Reading an antibody interface on a stress-response A/B barrel protein

The starting design is an antibody Fv that sits against a helix of its target and the loop and strand that follow. The target is a stress-response A/B barrel domain-containing protein from Bacteroidales.

Target sequence: MIKHIVTFKLTGTPAERKEIANKFKDALMALPLTIDVLKSIEVGINENPSENWDIVLTAVVEKMEDVETYAKHPAHVAAAALLAGHKADRACVDYTY

Starting design: VH: QVQLVQSGAEVKKPGASVKVSCKASGYTFTFYNLHWVRQAPGQGLEWMGYIFAYYRDIKYNEKFRGKATMTSDTSASTAYMELSSLRSDDTAVYYCAREEVYTFSFQYWGQGTTVTVSS VL: DIVMTQSPSTLSASVGDRVTITCKASQDIYYSLAWYQQKPGKAPKLLISDASSLASGVPSRFSGSGSGTEFTLTISSLQPDDFATYFCQQVSDFPWTFGQGTKLEIK

Computed backbone of the complex, before any changes:
């Protein structure tokens, strides 16, 4: 099993970032219904004011090749488009567990 | 392979309108933002806005609100941009471009449509 | 609106030279910057995304660096095919904006 962990830093005021983060979370949480290789997904929005990254996802797939299948899936591409004009940075770690 | 093919050049008189098309192939049209960018003769690039059919979302650069109207036909995988009340300073090459996932850069561009407005 | 200012506006150089084009943003845009090459009568071609990531099919002599408000595009050994105009673009905040362009002329 593979954990695909991605975090985003967003642009805008705190209220704007929260609004975009919530929209992105809702879109991501719907993806397991559509993307067969996506076994589960957890999405967290930062609540610690001392930290400056806004949202993290933890996706689970069976094997490393499935990360690319998930990433290229049209439903995921549509969810990612919600971040256009609002992304400051992205970081990703994939590992076997 | 991803392709964006635009309609041909147009010559218009002031006060007319023009509708430029951008037909997409090689990807799922509705799942990407499709942007419009203009370039006046000898000038730089100006972002005009985008259309996103999946969420039925349109965003205009405020500079072009009221001048440009963006629409799409998802069954034809085609985006349109209509320019109204044309003036000579609307003379430009108009490009469509596809936004890339998470980088939001433009990897794929149409060939451009030259719109010339002259009296 | 975020203003993107390129320098120089025009650059003359010889084949084999190392050239650097700079782009300055009027506010912090983090890493949200792309570089494009444009030849006369052609659409722009993506060179660099996310300030430093080389786009597919772009020769390795092109590189990008910087973050925040100052960014550079470097061509390590100028080739005849590199004669073009270069644009930076910020994608940090709407409206998205381009630099005014840098025309690279080969001596």
């Amino acid at each position: 099993m593979i954990k695909h962990i991605v975090t985003f830093k967003l642009t805008g005021t705190p209220a704007e970032r929260k609004e975009i983060a919530n929209k992105f979370k809702d879109a991501l949480m719907a993806l397991p219904l559509t993307i067969d290789v996506l076994k589960s997904i957890e999405v967290g929005i930062n609540e610690n004011p001392s930290e400056n990254w806004d949202i993290v996802l933890t996706a689970v797939v069976e094997k490393m090749e499935d990360v690319e299948t998930y990433a290229k899936h049209p439903a995921h591409v549509a969810a990612a488009a919600l971040l256009a004009g609002h992304k400051a940075d992205r970081a990703c770690v994939d590992y076997t567990y | 392979q991803v392709q964006l093919v635009q309609s041909g050049a147009e010559v218009k008189k002031p006060g007319a309108s023009v509708k430029v098309s951008c037909k997409a192939s090689g990807y799922t049209f509705t799942f990407y933002n499709l942007h419009w960018v203009r370039q006046a003769p000898g000038q730089g690039l100006e972002w005009m806005g985008y259309i996103f059919a999946y969420y039925r979302d349109i965003k205009y650069n405020e500079k072009f609100r009221g001048k440009a109207t963006m629409t799409s036909d998802t069954s034809a995988s085609t985006a349109y941009m209509e320019l109204s009340s044309l003036r000579s300073d609307d003379t430009a090459v108009y490009y469509c471009a596809r936004e890339e996932v998470y980088t939001f850069s433009f990897q794929y561009w149409g060939q451009g449509t030259t719109v010339t407005v002259s009296s | 609106d975020i203003v993107m200012t390129q320098s120089p506006s025009t650059l003359s150089a010889s084949v084999g030279d190392r050239v650097t084009i700079t782009c300055k943003a009027s506010q912090d845009i983090y890493y949200s910057l792309a570089w494009y090459q444009q030849k006369p009568g052609k659409a722009p071609k993506l060179l660099i995304s996310d300030a430093s990531s080389l786009a597919s099919g772009v020769p390795s002599r092109f590189s990008g660096s910087g973050s925040g408000t100052e960014f550079t595009l470097t061509i390590s050994s100028l080739q005849p095919d590199d004669f073009a105009t270069y644009f930076c673009q910020q994608v940090s905040d709407f409206p998205w904006t381009f630099g005014q362009g840098t025309k690279l002329e080969i001596k």

All structures and binding outcomes here are computed predictions, not measurements. Numbering runs sequentially along each chain and follows no antibody scheme. Binder residues carry the label VH or VL, and unlabelled residues belong to the target.

VH F31, VH Y32, VH F52, VH Y54 and VH Y55 line the target helix between P74 and L82. From CDR-H3, VH Y102 reaches toward F8, F24 and H76, while VH F104 covers the helix's end. VL meets the stretch from A84 to D89, along with nearby T11. Each round alters the current lead, the best design so far.

Round 1. What consequence does VH F104L have for binding?

Result: Predicted binding becomes far weaker. The phenylalanine rests against target L83, A84 and K87, and with leucine the binder cannot be placed reliably. Hydrophobic character alone seems unable to replace the broad, flat ring. The starting design remains the lead.

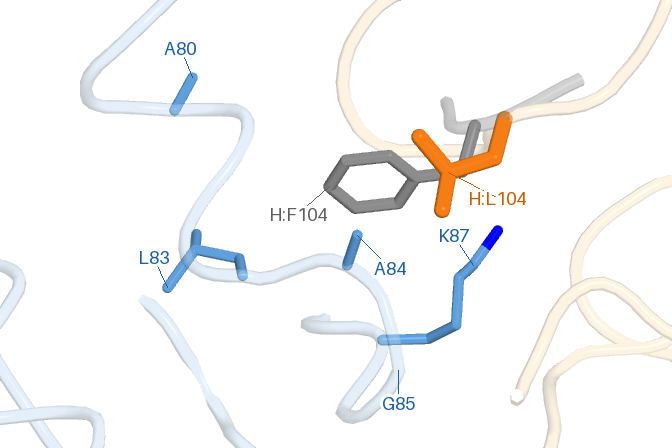
VH F104L near target L83, A84 and K87, with the old side chain gray, the new one orange and target residues blue. The close-ups each come from a single predicted structure, whose polar contacts are dashed; only those that persist from model to model count as bonds in the text.

Round 2. Does VL W96Y reduce affinity for the target?

Result: No, it raises predicted affinity. The CDR-L3 tryptophan touches target A84 and G85. Tyrosine gives up A84 but stays against G85 and hydrogen-bonds to its backbone, a plausible advantage at a residue with no side chain to grip. VL W96Y is carried forward.

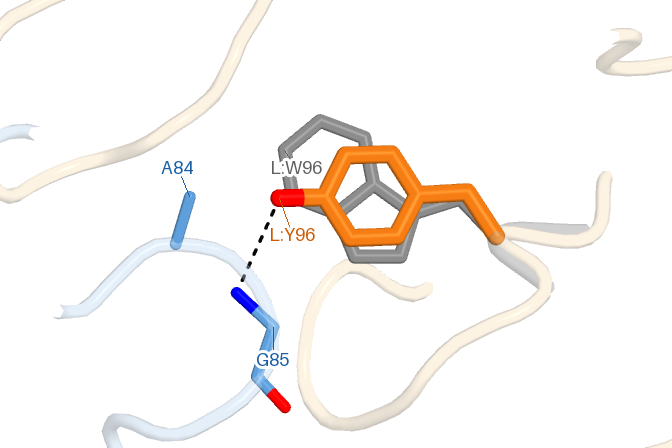
VL W96Y beside target A84 and G85.

Round 3. What is the binding verdict on VH E99F/VL S92D?

Result: Unfavorable, with much weaker predicted binding. In the lead, VH E99 grazes target A84 and the VL S92 backbone hydrogen-bonds to T11. The variant yields no dependable complex, so this round cannot apportion the blame. Neither substitution is kept.

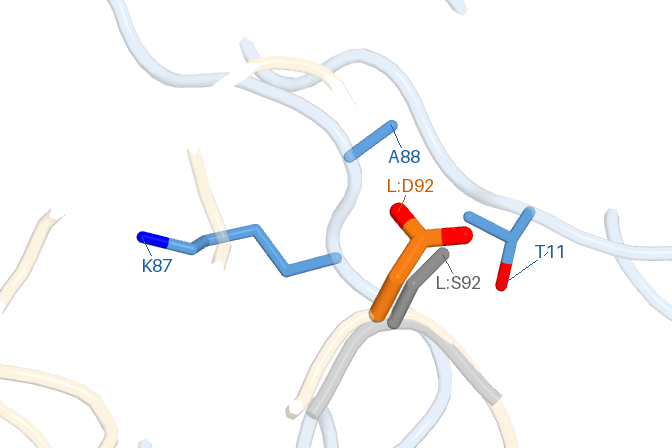
VL S92D with target T11, K87 and A88.

Round 4. If VH Y54M/VL Y30M is introduced, does binding go down?

Result: Yes, predicted binding drops. VH M54 still meets target A78, but VL M30 trades K9 and T11 for D89 while keeping A88. The bond from VL S92 to T11 also disappears. The rings may cover these surfaces better, though their contributions are not separated. Both tyrosines stay.

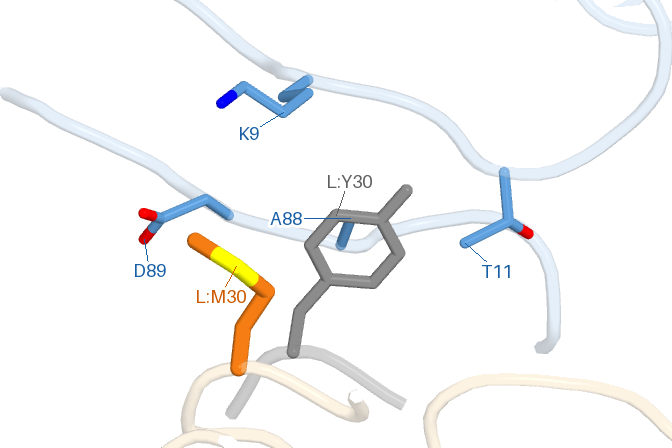
VL Y30M among target K9, T11, A88 and D89.

Round 5. What does VH E99F alone do to binding?

Result: Modelled binding becomes weaker, and the lead stands. Phenylalanine makes fuller contact with target A84, and VH Y55 and VH V101 gain helix contacts, but VH Y102 loses F8, F24 and A80. The added bulk may shift CDR-H3. The steeper fall in round 3 suggests that VL S92D does further harm there.

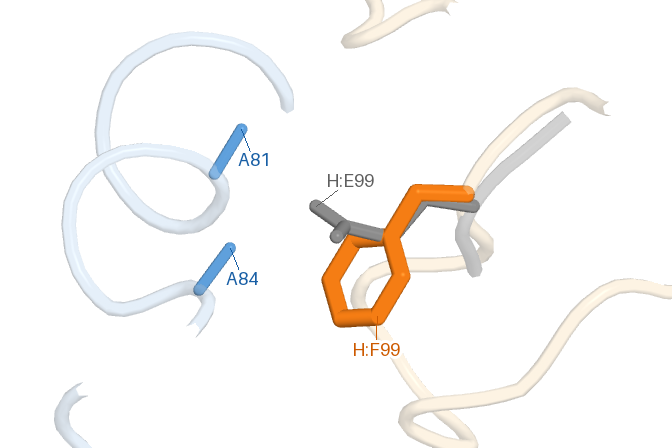
VH E99F next to target A81 and A84.

Round 6. Does VL S92I lower affinity?

Result: No, predicted affinity stays about the same. Isoleucine lies against target T11 and A88 without the backbone bond to T11. VL Y31 gains hydrogen bonds to D89 and R90, while VL S32 and VL D50 lose their links to K87. The changes appear to cancel, and the substitution is not kept.

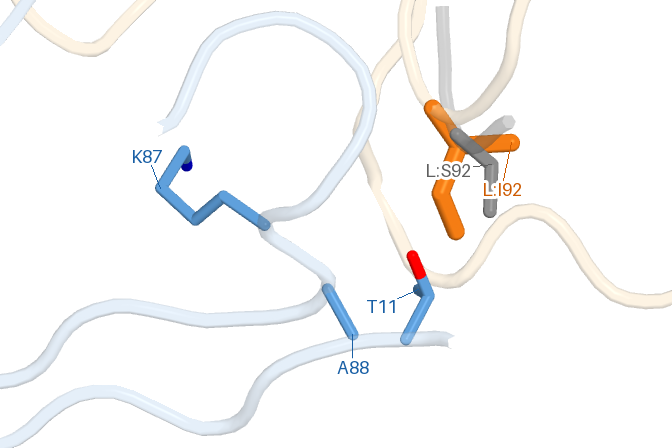
VL S92I alongside target T11, K87 and A88.

Round 7. What is the verdict on VH F52W/VL S92Q?

Result: Unfavorable, as computed binding is far weaker. Both side chains grow, one where VH F52 meets target A78 and A81, the other where VL S92 bonds to T11. Without a trustworthy placement of the variant, contacts cannot explain the loss. The lead is unchanged.

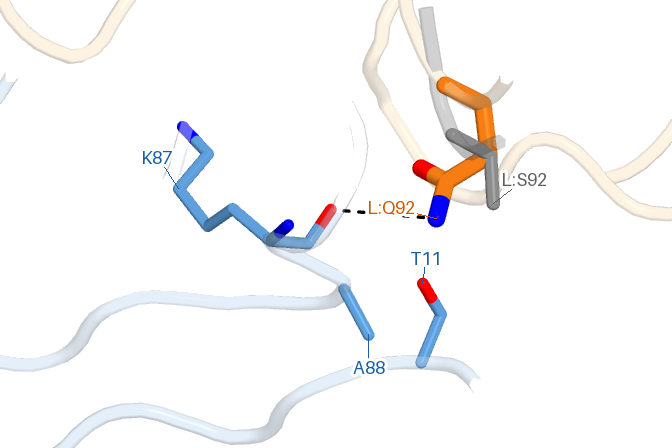
VL S92Q near target T11, K87 and A88.

Round 8. With VL S92A, does binding go down?

Result: No, predicted binding goes up. The hydrogen bond to target T11 survives because it uses the binder's backbone. The contacts do not explain the gain, although a methyl group may be easier to shield from water than a hydroxyl. VL S92A joins VL W96Y in the current lead.

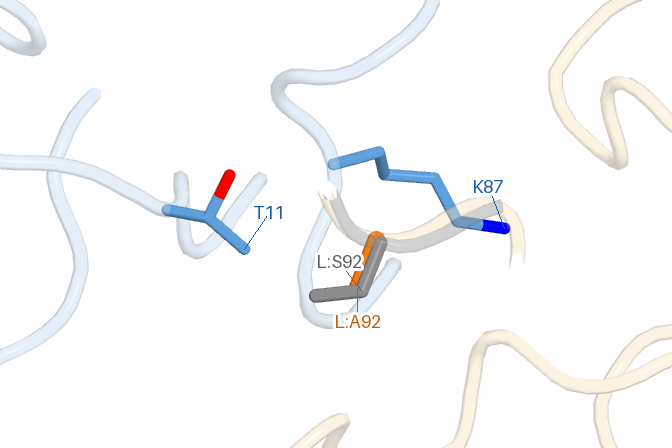
VL S92A beside target T11 and K87.

Round 9. What consequence does VL A92Q have?

Result: Predicted binding becomes much weaker. Alanine supports the backbone bond to target T11, whereas glutamine leaves no convincing bound arrangement. Since isoleucine is tolerated, length and polarity are likelier culprits than bulk alone. Glutamine could also account for round 7, leaving VH F52W unjudged. Alanine stays.

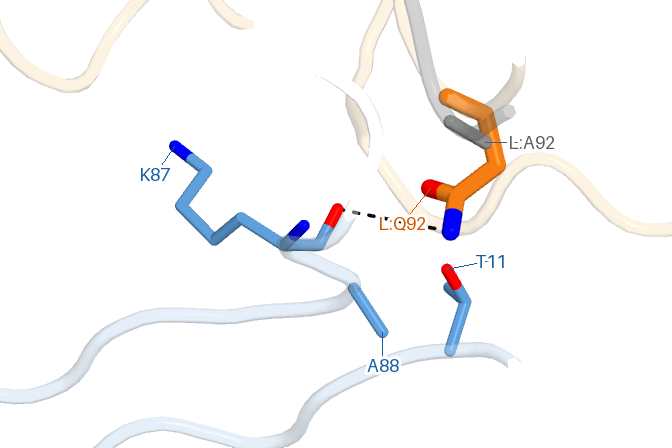
VL A92Q with target T11, K87 and A88.

Round 10. Does VH F104S reduce affinity?

Result: Yes, it reduces predicted affinity. Serine hydrogen-bonds to target K87 but gives up the ring's packing, and VH Y102 loses F8, F24 and L83. New helix contacts from VH Y55 and VH V101 do not compensate. The phenylalanine, which is retained, may help seat VH Y102.

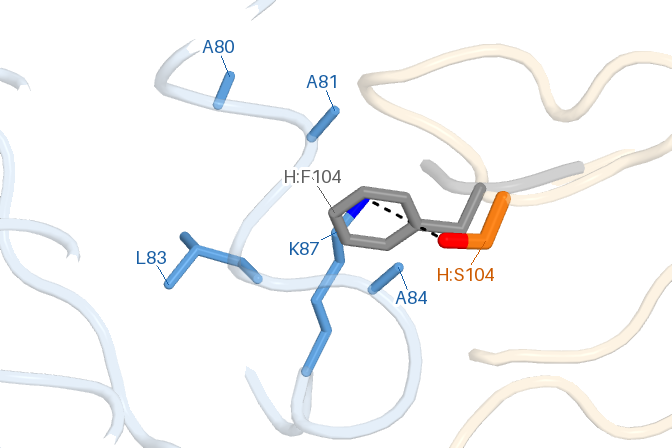
VH F104S near target L83, A84 and K87.

Round 11. What is the binding verdict on VL S32D?

Result: Unfavorable, with weaker modelled binding. Serine's hydrogen bond to the target K87 backbone gives way to a salt bridge with K87 and contact with A88, while VL Y30 loses K9. VL D50 already pairs with K87, so another negative charge may cost more than it returns. Serine stays.

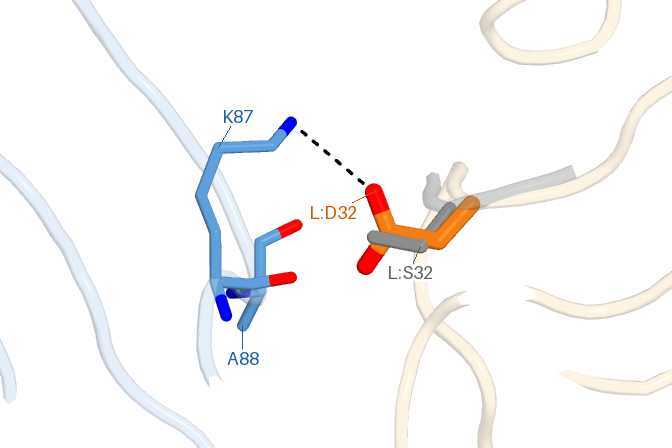
VL S32D beside target K87 and A88.

Round 12. If VL Y96K is introduced, does binding fall?

Result: Yes, predicted binding drops sharply. Tyrosine both touches and hydrogen-bonds to target G85, while lysine finds no lasting partner on the target. A flexible, charged chain seems a poor replacement for either aromatic ring tried here. The lead keeps tyrosine.

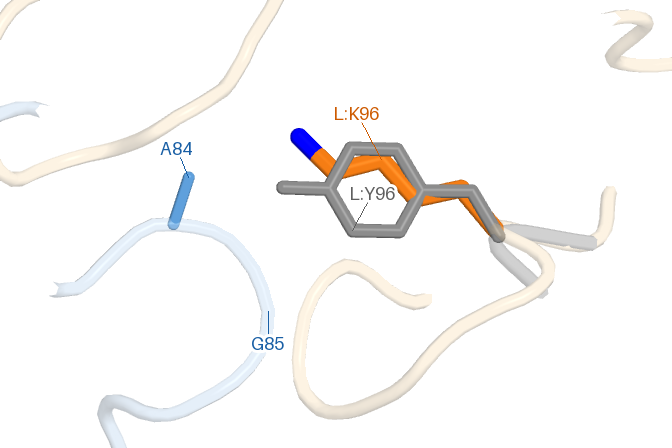
VL Y96K near target A84 and G85.

Round 13. How does VH F31V/VL A92R affect binding?

Result: Computed binding becomes weaker. VH V31 keeps target P74 and A78 and adds V77. VL R92 touches T11 but loses the backbone bond, VL D93 bonds to T11 instead, and VL Y96 loses its packing against G85. Arginine is suspect by analogy with glutamine, but its effect is not isolated. The pair is dropped.

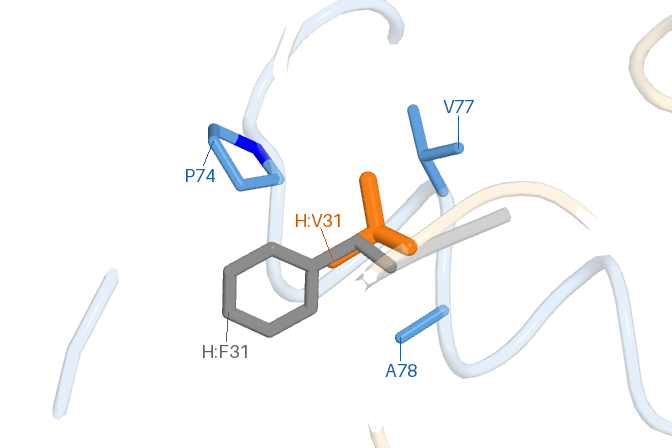
VH F31V with target P74, V77 and A78.

Round 14. Does VL D93G reduce affinity?

Result: No, it raises predicted affinity. Aspartate and glycine both only skim target G85, so the contacts offer no explanation. Removing a charge or freeing the CDR-L3 backbone might help. VL D93G is carried forward.

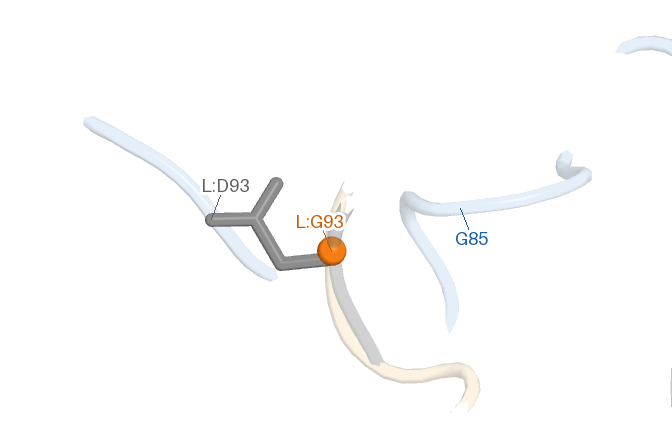
VL D93G next to target G85.

Round 15. What is the verdict on VH Y54A/VH F104L?

Result: Unfavorable, with far weaker binding predicted. VH A54 no longer holds target A78, and VH L104 keeps A84 and K87 but misses L83. VH Y102 loses F24 and L83, although VH N33 gains a bond to the A81 backbone. Round 1 suggests leucine could suffice for the loss. Neither substitution is kept.

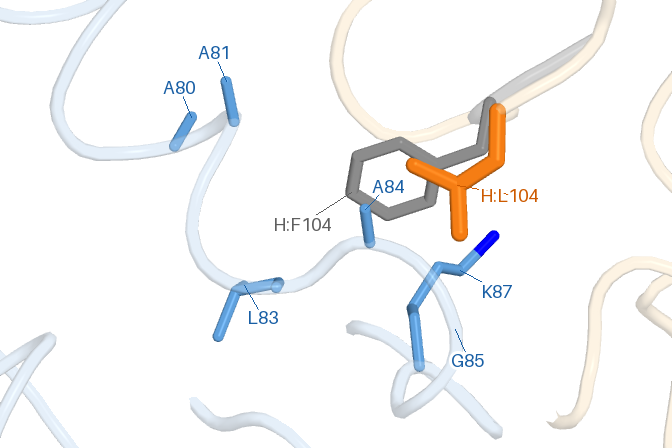
VH F104L alongside target L83, A84 and K87.

Round 16. With VL D50Q, does binding go down?

Result: Yes, it is predicted to drop. The CDR-L2 aspartate forms a salt bridge with target K87, whereas neutral glutamine hardly engages that lysine. The lost charge pairing is the likely cause, and aspartate stays.

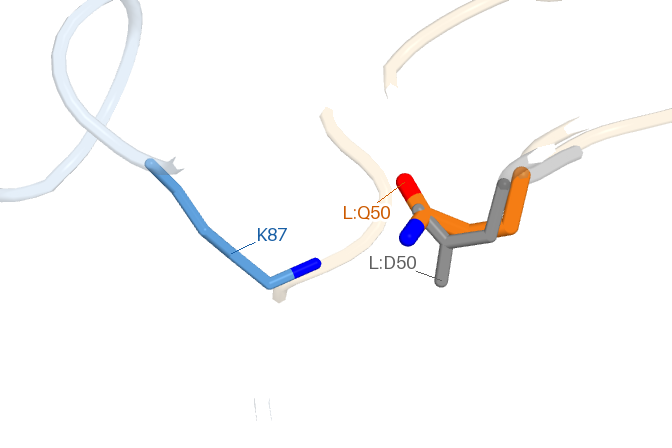
VL D50Q beside target K87.

Round 17. What consequence does VH F31A/VH F52L have?

Result: Predicted binding becomes stronger. VH A31 keeps target P74, adds V77 and replaces packing against A78 with a hydrogen bond between backbones. VH L52 releases A78 but keeps A81. VH T28 now reaches P74, VH Y54 reaches A75 and VH N33 bonds to the A81 backbone, though VH Y102 loses F24. Smaller side chains may let the loops approach the helix more closely. Neither earns sole credit, and both are carried forward.

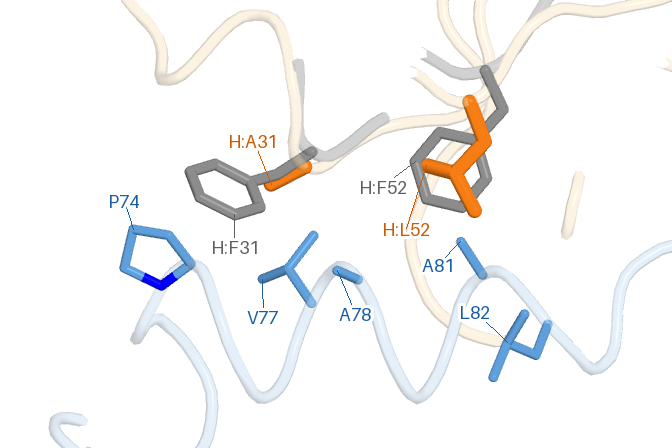
VH F31A/VH F52L along target P74, V77, A78, A81 and L82.

Round 18. Does VH Y55F reduce affinity?

Result: No, it leaves predicted affinity about as it is. Either ring lies against target A78 and L82, so the hydroxyl appears dispensable. VL Y30 loses K9 with little apparent effect. The lead retains tyrosine.

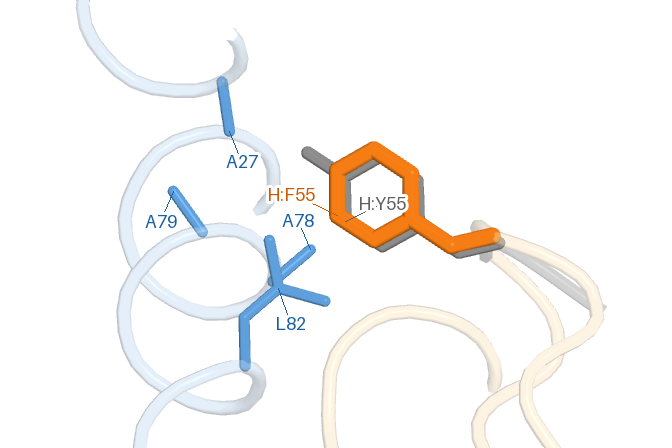
VH Y55F near target A27, A78, A79 and L82.

The best design overall combines VH F31A/F52L with VL S92A/D93G/W96Y. It is predicted to bind far better than the start, through a confidently modelled interface.

Final design: VH: QVQLVQSGAEVKKPGASVKVSCKASGYTFTAYNLHWVRQAPGQGLEWMGYILAYYRDIKYNEKFRGKATMTSDTSASTAYMELSSLRSDDTAVYYCAREEVYTFSFQYWGQGTTVTVSS VL: DIVMTQSPSTLSASVGDRVTITCKASQDIYYSLAWYQQKPGKAPKLLISDASSLASGVPSRFSGSGSGTEFTLTISSLQPDDFATYFCQQVAGFPYTFGQGTKLEIK

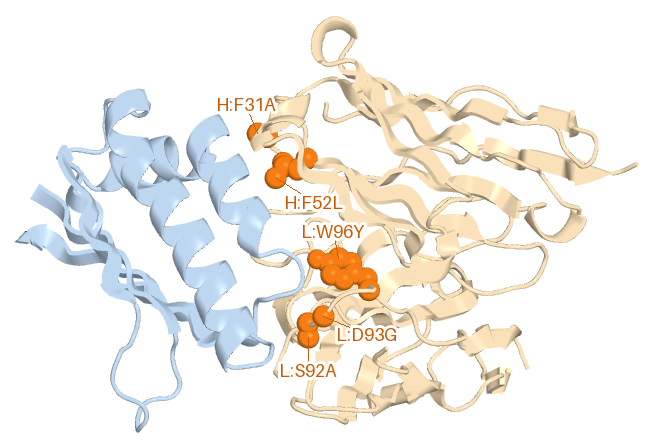
The whole final complex, with the target pale blue, the binder pale orange and side chains that differ from the start as orange spheres.

Along the target's alanine-rich helix, the predictions favor a close fit, with the smaller pair VH A31 and VH L52, hydrogen bonds to the target backbone, and rings at VH 54 and VH 55 alongside. In CDR-H3 they favor phenylalanine at VH 104, covering L83, A84 and K87, over leucine or serine, and glutamate over phenylalanine at VH 99. VH Y102 reaches widely across the site, although it is never itself varied.

At the target's loop and strand, the predictions favor specific polar partners: tyrosine at VL 96 for the G85 backbone, serine at VL 32 for the K87 backbone, and aspartate at VL 50 for that lysine's charge. VL Y30 covers K9, T11 and A88, while alanine at VL 92 and glycine at VL 93 suit CDR-L3. The choices to avoid, by these predictions, are a long polar side chain at VL 92, lysine at VL 96, an extra acid at VL 32 and loss of the charge at VL 50.